# Side-chain requirements of an antibody Fv designed against a bacterial amidohydrolase

An arginine on a strand of the target, a bacterial amidohydrolase, gave the binding site a prominent positive charge. The site also took in neighbouring strands, a helix bearing tyrosine and methionine, and the end of the chain.

Target sequence: MLGYDAHVHEVRSGVSGDDLRRVGEIAYEERMSYLGTLLSRRVAYVPYRTWVDKLLSASEDRRVELLHDGGYPYLFHARGEEIKSNFSTAGVSAIAALSNDTWYLVEAWDQS

Starting antibody Fv: VH: QVQLQESGPGLVKPSQTLSLTCSFSGFSLSTSSGAVGWIRQPSGKGLEWLAYINRDDLKIYNPSLKSRLTISKDTSKNQVSLKITSVTAADTAVYFCARLQPLAFHYWGQGTLVTVSS VL: DIQMTQSTSSLSASVGDRVTITCRASQRVTSLVAWYQQKPGKAVKLLIYYADILQSGVPSRFSGSGSGTDYTLTISSLQQEDFATYFCQQGQSPPLTFGQGTKLEIK

This is the structural model for those sequences.
């Protein structure tokens, strides 16, 4: 497994938790179109050879919300603190610059 | 290294079924989250996406051609196939297979020309 | 269906020039735009995906930008090997669609 290619996005103002959770009901081929209606801009990109293990663990502990499982893509709703913890070794300055208390959408694609 | 190669009949008569095979290496649809797709290009013209198939056997077709297309895979052989029924001269094109991941075609075959002629 | 329009079908330029090729989507595509290079007799090559991410092995003189409906591919200093046809493509929703292409020719 070569790891994940991850994108971190700001969520548009006015988007509810229920709007985000509905992504799990969206067909595979329409999922990115649906997400596009909820997201404002990409604020970080982490090249492949990274993993999402800490985000998955945090979702089991309910510190992170897992919106879509399976890695095509994984979708998380998470505070910047949790995102930084997961990607701390990636050496990406945009990850270090995330606000700890802001909730972002993480889109991570399995590259294997 | 990811590699894809198309094979096809070269010449097909009108009304027959065009069958194409994509053989690939450097990844597997059994373990990869990506997809393999087919794109065609008539001479001197643009690119037209035809279909893709992923590891879960999800098949997505261009709706303008869906009634004539069948995509399938043989994971053990690292192959994806496309059939186009009831061909006409409008189906004359170079046919490419390519790996779709995440939502762009990252690796392409060299293409195979198919001519529909009496 | 999302249509991708490349308003310029051909461009003439010289080695060393800065070249910009544009692509417009008929509706928002949320940066899910890719750029491809095609030379006669050669495999199609991905240059840029997700609007601005450079594919591995592609020279850094290529860059992408854009958001919403308007996207660009830039070649900062044109090289001899860059004369080719360039296509944009949207990946947001099926049918996956390509621009008509822009042929970059030697001036």

All structures and binding effects described here were inferred by computation, not observed. Binder residues carry the prefix H: (heavy chain) or L: (light chain), and target residues carry none. Numbering is sequential along each chain and follows no antibody scheme. Each candidate was built from and compared with the current lead, initially the starting design, and mutations were carried forward only where stated.

## 1. L:Asp52

The first candidate had glycine in place of L:Asp52, a CDR-L2 residue that formed a salt bridge with Arg42. Its predicted interaction with the target suffered greatly. No reliable pose emerged, plausibly because the charge pairing had helped to position the loop.

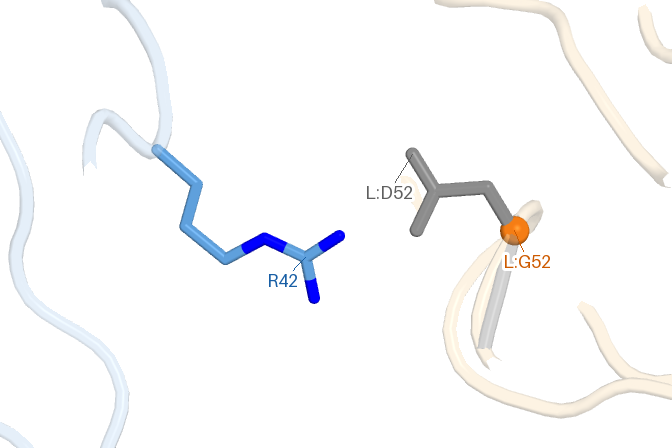
Glycine in place of L:Asp52, overlaid on the earlier pose beside Arg42, with the old side chain gray, the new residue orange and the target blue. The close-ups each come from a single predicted structure, whose polar contacts are dashed; the discussion ignores those that don't recur across predictions.

## 2. L:Pro94

Glutamate was put in place of L:Pro94, which rested against Glu29 from CDR-L3. The variant's modelled grip loosened sharply. Its placement was uncertain, but repulsion between neighbouring carboxylates was a likely cause.

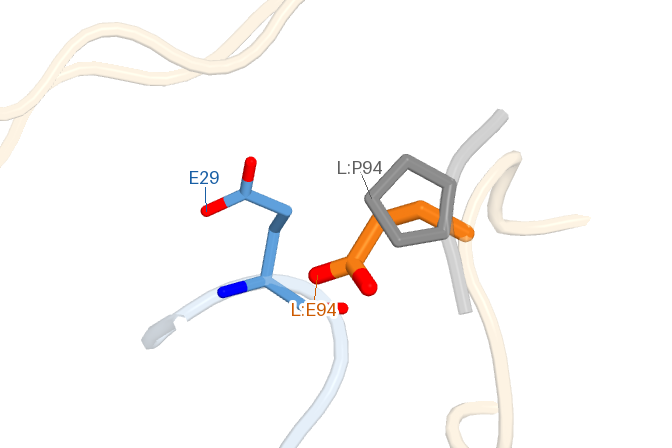
Glutamate in place of L:Pro94, with Glu29.

## 3. H:Ser33 and H:Arg99

Threonine in place of H:Ser33 (CDR-H1) accompanied proline in place of H:Arg99 (CDR-H3). The serine had lain against Tyr72 and Asp110, hydrogen-bonding to the latter's backbone, while the arginine had bonded to the Ser112 backbone. When introduced, these mutations impaired predicted binding.

Threonine kept the packing but bonded to the Gly71 backbone instead, and proline made no lasting contact. H:Pro102 lost its backbone hydrogen bond to Tyr72, while L:Gln92 gained one to the Met32 backbone. Weaker anchoring of the target's C-terminus probably outweighed the gains.

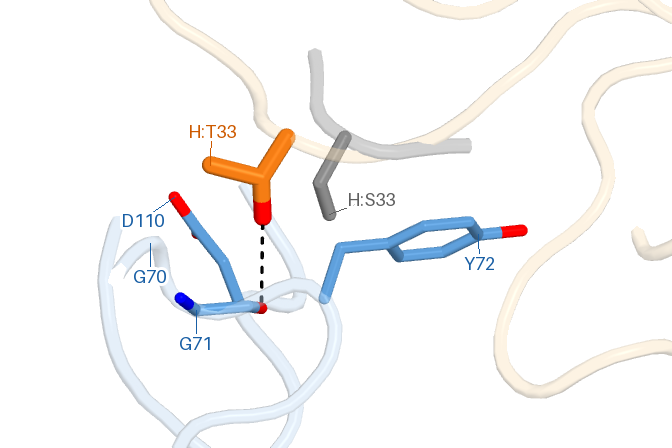
Threonine in place of H:Ser33, with Gly70, Gly71, Tyr72 and Asp110.

## 4. H:Ser33 and L:Tyr50

This candidate combined phenylalanine in place of H:Ser33 with glutamine in place of L:Tyr50, a CDR-L2 residue that touched His7, Arg42 and Glu107 and hydrogen-bonded to the last. With both applied, binding was presumably much reduced. No dependable pose remained to distinguish heavy-chain crowding from lost aromatic packing.

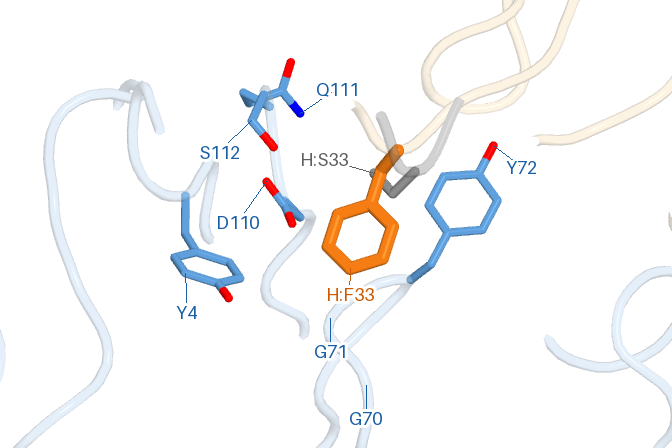
Phenylalanine in place of H:Ser33, overlaid on the earlier pose near Tyr72, Asp110 and Ser112.

## 5. H:Ser33 and H:Ile60

Phenylalanine in place of H:Ser33 recurred, now with histidine in place of H:Ile60, which contacted Glu29 from CDR-H2. The pair was expected to weaken binding severely. The complex could not be modelled with confidence; the shared phenylalanine was suspect, although never tested alone.

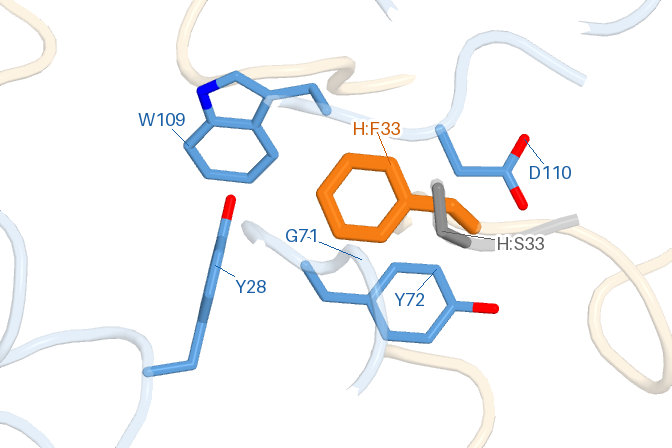
Phenylalanine in place of H:Ser33, with Tyr28, Tyr72, Trp109 and Asp110.

## 6. H:Ala35 and H:Leu58

Leucine stood in place of H:Ala35 (CDR-H1), which grazed Tyr72, and tyrosine in place of H:Leu58 (CDR-H2), which leaned on Tyr28. The takeaway was that computed binding deteriorated markedly. No trustworthy pose was found, and either larger side chain may have lacked room.

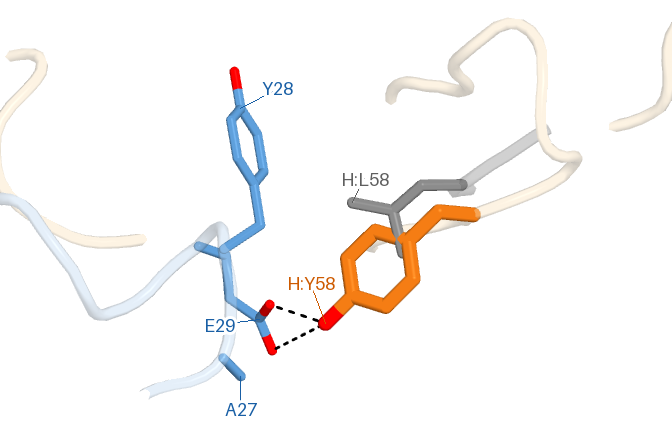
Tyrosine in place of H:Leu58, with Ala27, Tyr28 and Glu29.

## 7. H:Ile60 and L:Asp52

Asparagine in place of H:Ile60 and tyrosine in place of L:Asp52 altered partners of Glu29 and Arg42, respectively. The modelled interaction suffered badly. The arrangement was unresolved, as with glycine at L:52, consistent with a need for negative charge there.

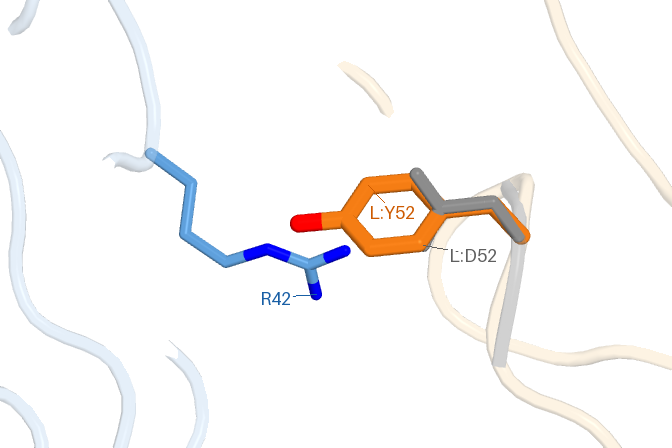
Tyrosine in place of L:Asp52, overlaid on the earlier pose beside Arg42.

## 8. H:Ser33 and L:Pro94

Next came asparagine in place of H:Ser33, beside Tyr72 and Asp110, and lysine in place of L:Pro94, beside Glu29. The predicted grip loosened considerably. Lysine might have complemented Glu29, yet no convincing pose formed, leaving the cause unexplained.

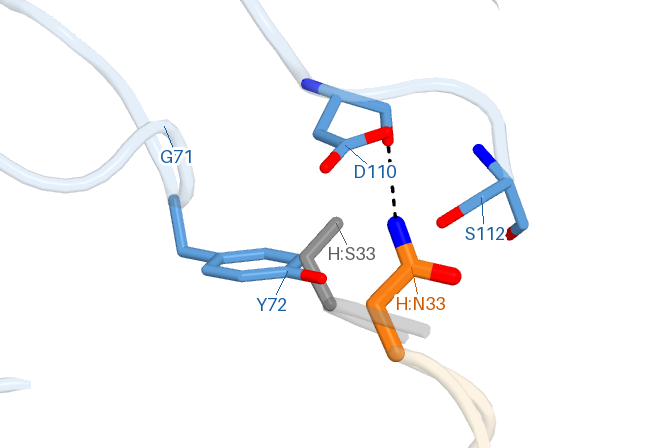
Asparagine in place of H:Ser33, with Gly71, Tyr72, Asp110 and Ser112.

## 9. L:Tyr50 and L:Ile53

CDR-L2 received tryptophan in place of L:Tyr50, the partner of Glu107, and leucine in place of L:Ile53, which abutted Tyr45. Introduced together, they strongly impaired predicted binding. The pose was indeterminate; tryptophan's bulk, the missing hydroxyl or leucine's different branching could each have contributed.

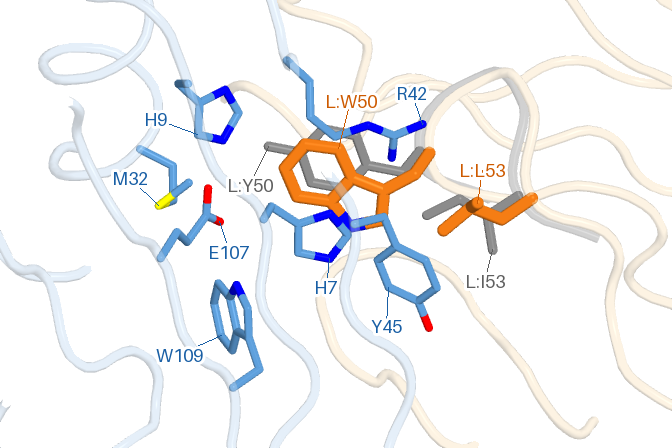
Tryptophan in place of L:Tyr50 and leucine in place of L:Ile53, with His7, Arg42, Tyr45 and Glu107.

## 10. L:Ile53

Valine in place of L:Ile53 shortened the side chain facing Tyr45 by one carbon. With this mutation applied, binding was presumably reduced. No firm pose was obtained, but valine may have been too short to cover the ring.

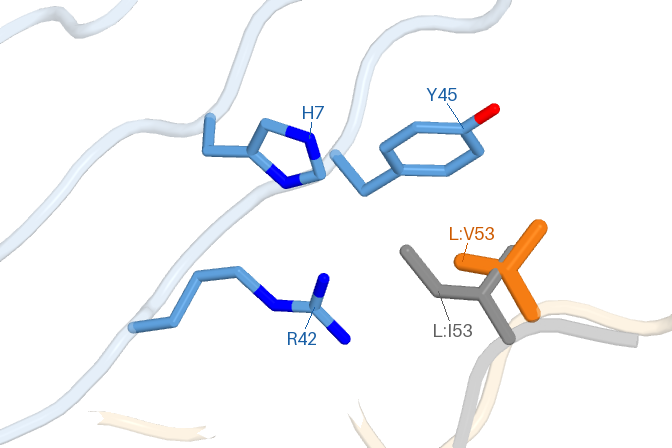
Valine in place of L:Ile53, with His7, Arg42 and Tyr45.

## 11. H:Thr31 and H:Pro102

Leucine in place of H:Thr31 (CDR-H1), which brushed Ser112, was paired with tryptophan in place of H:Pro102 (CDR-H3), which lay against Trp109 and bonded through its backbone to Tyr72. The mutations were expected to weaken binding greatly. The pose became doubtful, perhaps because the compact, rigid proline had shaped the loop.

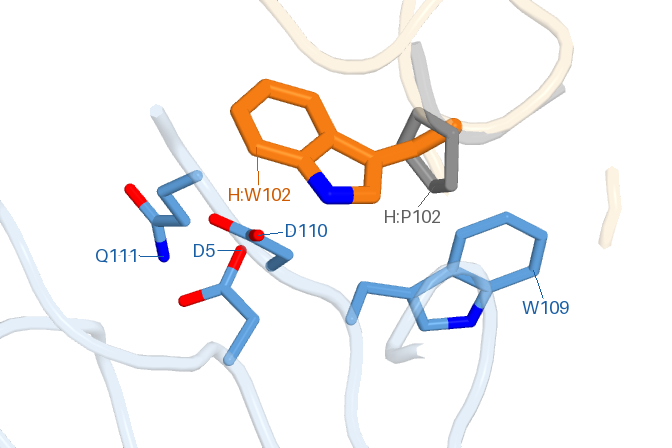
Tryptophan in place of H:Pro102, with Asp5, Trp109, Asp110 and Gln111.

## 12. L:Ser31

Aspartate was put in place of L:Ser31, a CDR-L1 residue without persistent target contact. Here the takeaway was that predicted binding improved. The aspartate formed a salt bridge with Arg42, and the L:Tyr50 backbone gained a hydrogen bond to the same residue. Arginine's broad guanidinium group can engage several acceptors, which probably let it accommodate another carboxylate. This candidate became the current lead.

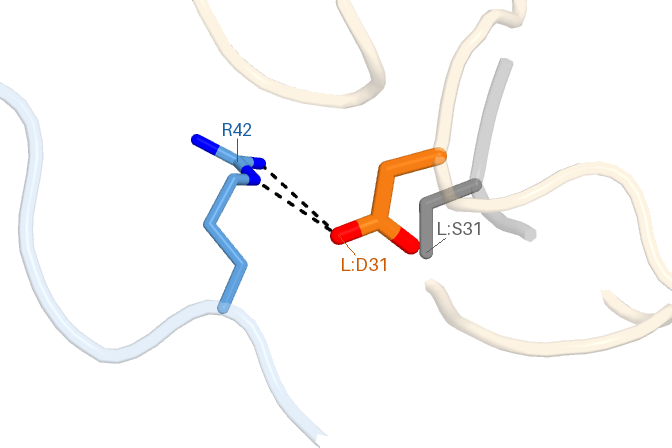
Aspartate in place of L:Ser31, with Arg42.

## 13. H:Thr31 and L:Ser93

Asparagine in place of H:Thr31, near Ser112, came with tryptophan in place of L:Ser93 (CDR-L3), which skimmed Glu29 and Ser33. The computed interaction suffered heavily. No secure placement resulted; the indole may have been too large beside the helix.

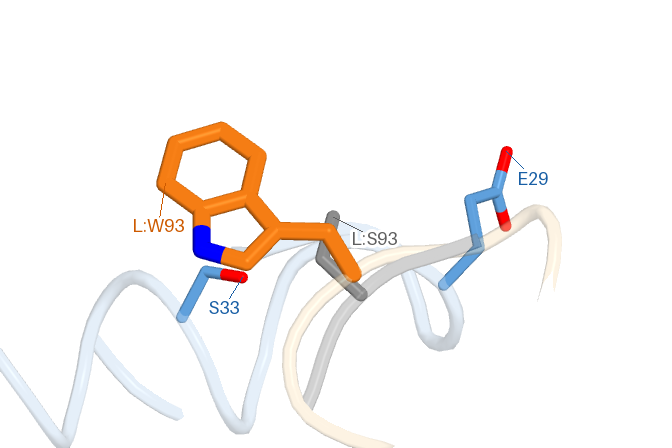
Tryptophan in place of L:Ser93, with Glu29 and Ser33.

## 14. H:Leu58 and H:Leu103

Phenylalanine stood in place of both H:Leu58, against Tyr28, and H:Leu103 (CDR-H3), against Met32 and Trp109. The modelled grip loosened substantially.

Both rings retained those partners, and H:Phe58 also reached Glu29. However, H:Gln101 no longer rested on Gln111, and L:Asp31 lost its salt bridge, suggesting that added bulk had displaced other parts of the interface.

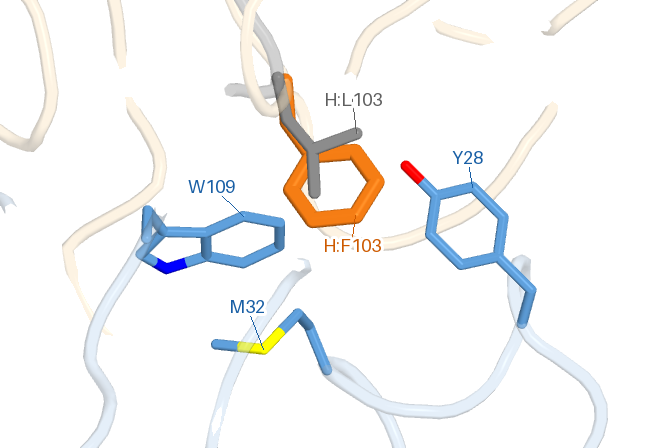
Phenylalanine in place of H:Leu103, with Tyr28, Met32 and Trp109.

## 15. H:Gln101

CDR-H3 received lysine in place of H:Gln101, which touched Gln111 and hydrogen-bonded to the Asp110 and Ser112 backbones. When introduced, this mutation improved predicted binding.

Lysine exchanged those contacts for a hydrogen bond to Gln111, which alone did not explain the gain. Its positive charge may have suited the acidic surroundings of Asp110. The candidate, retaining L:Asp31, became the current lead.

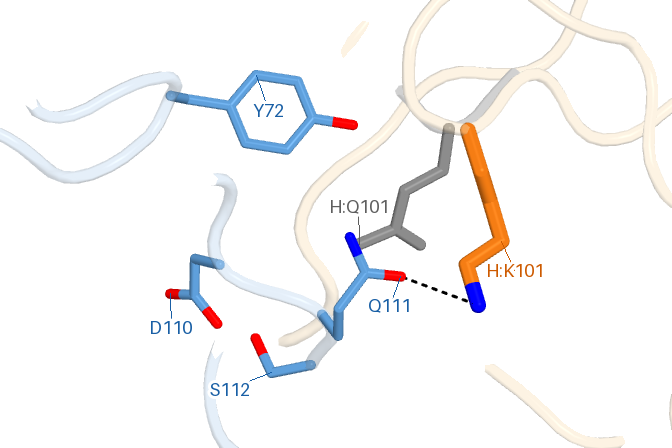
Lysine in place of H:Gln101, with Tyr72, Asp110, Gln111 and Ser112.

## 16. H:Asn54 and L:Pro94

Leucine in place of H:Asn54 (CDR-H2), which had no stable target partner, accompanied histidine in place of L:Pro94, against Glu29. With both applied, binding was presumably enhanced.

Leucine settled against Tyr28 and Tyr72, while histidine kept the Glu29 contact and added a hydrogen bond to its backbone. Tyr28 also gained a hydrogen bond from H:Tyr52 and packing from H:Ile60, and L:Gln92 bonded to the Met32 backbone. In exchange, L:Thr30 left Gly36, L:Gln92 stopped packing against Ser33, and L:Ser93 lost a hydrogen bond to Glu30. Better burial of the tyrosines and new bonds to the helix plausibly helped, although neither mutation was isolated. Both were kept.

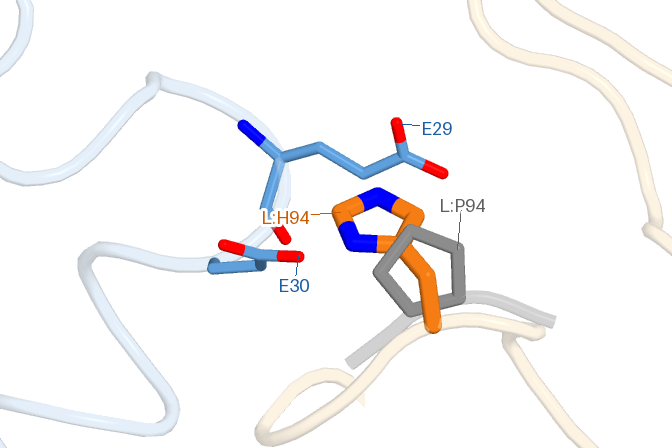
Histidine in place of L:Pro94, with Glu29 and Glu30.

## The resulting design and the target's preferences

Candidate 16 was the best overall, with predicted binding far better than at the start and a confidently modelled interface. It carried the new residues L:Asp31, L:His94, H:Leu54 and H:Lys101.

Final sequence: VH: QVQLQESGPGLVKPSQTLSLTCSFSGFSLSTSSGAVGWIRQPSGKGLEWLAYILRDDLKIYNPSLKSRLTISKDTSKNQVSLKITSVTAADTAVYFCARLKPLAFHYWGQGTLVTVSS VL: DIQMTQSTSSLSASVGDRVTITCRASQRVTDLVAWYQQKPGKAVKLLIYYADILQSGVPSRFSGSGSGTDYTLTISSLQQEDFATYFCQQGQSHPLTFGQGTKLEIK

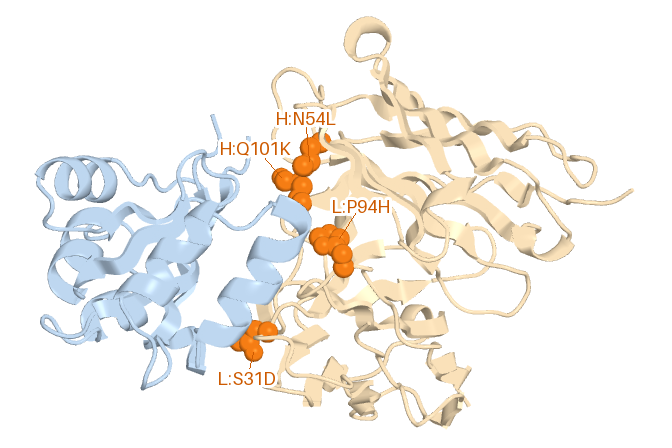
The whole final complex, with the target pale blue, the binder pale orange and side chains differing from the start as orange spheres.

On the target's strands, the predictions favored aspartates at L:31 and L:52 around Arg42, tyrosine at L:50 against His7 and Glu107, and isoleucine at L:53 against Tyr45. Near the C-terminus they favored a small serine at H:33, arginine at H:99, lysine at H:101, and proline at H:102 against Trp109. Along the helix, the preferred design surrounded Tyr28 with H:Tyr52 and aliphatic side chains at H:54, H:58 and H:60, set H:Leu103 on Met32, and offered Glu29 a histidine at L:94.

The predictions argued against removing the charge at L:52, shortening L:53, or facing Glu29 with an acid at L:94. Every candidate introducing phenylalanine, tyrosine or tryptophan also fared much worse, although each carried another mutation, so the case against bulky rings at any single position remained tentative.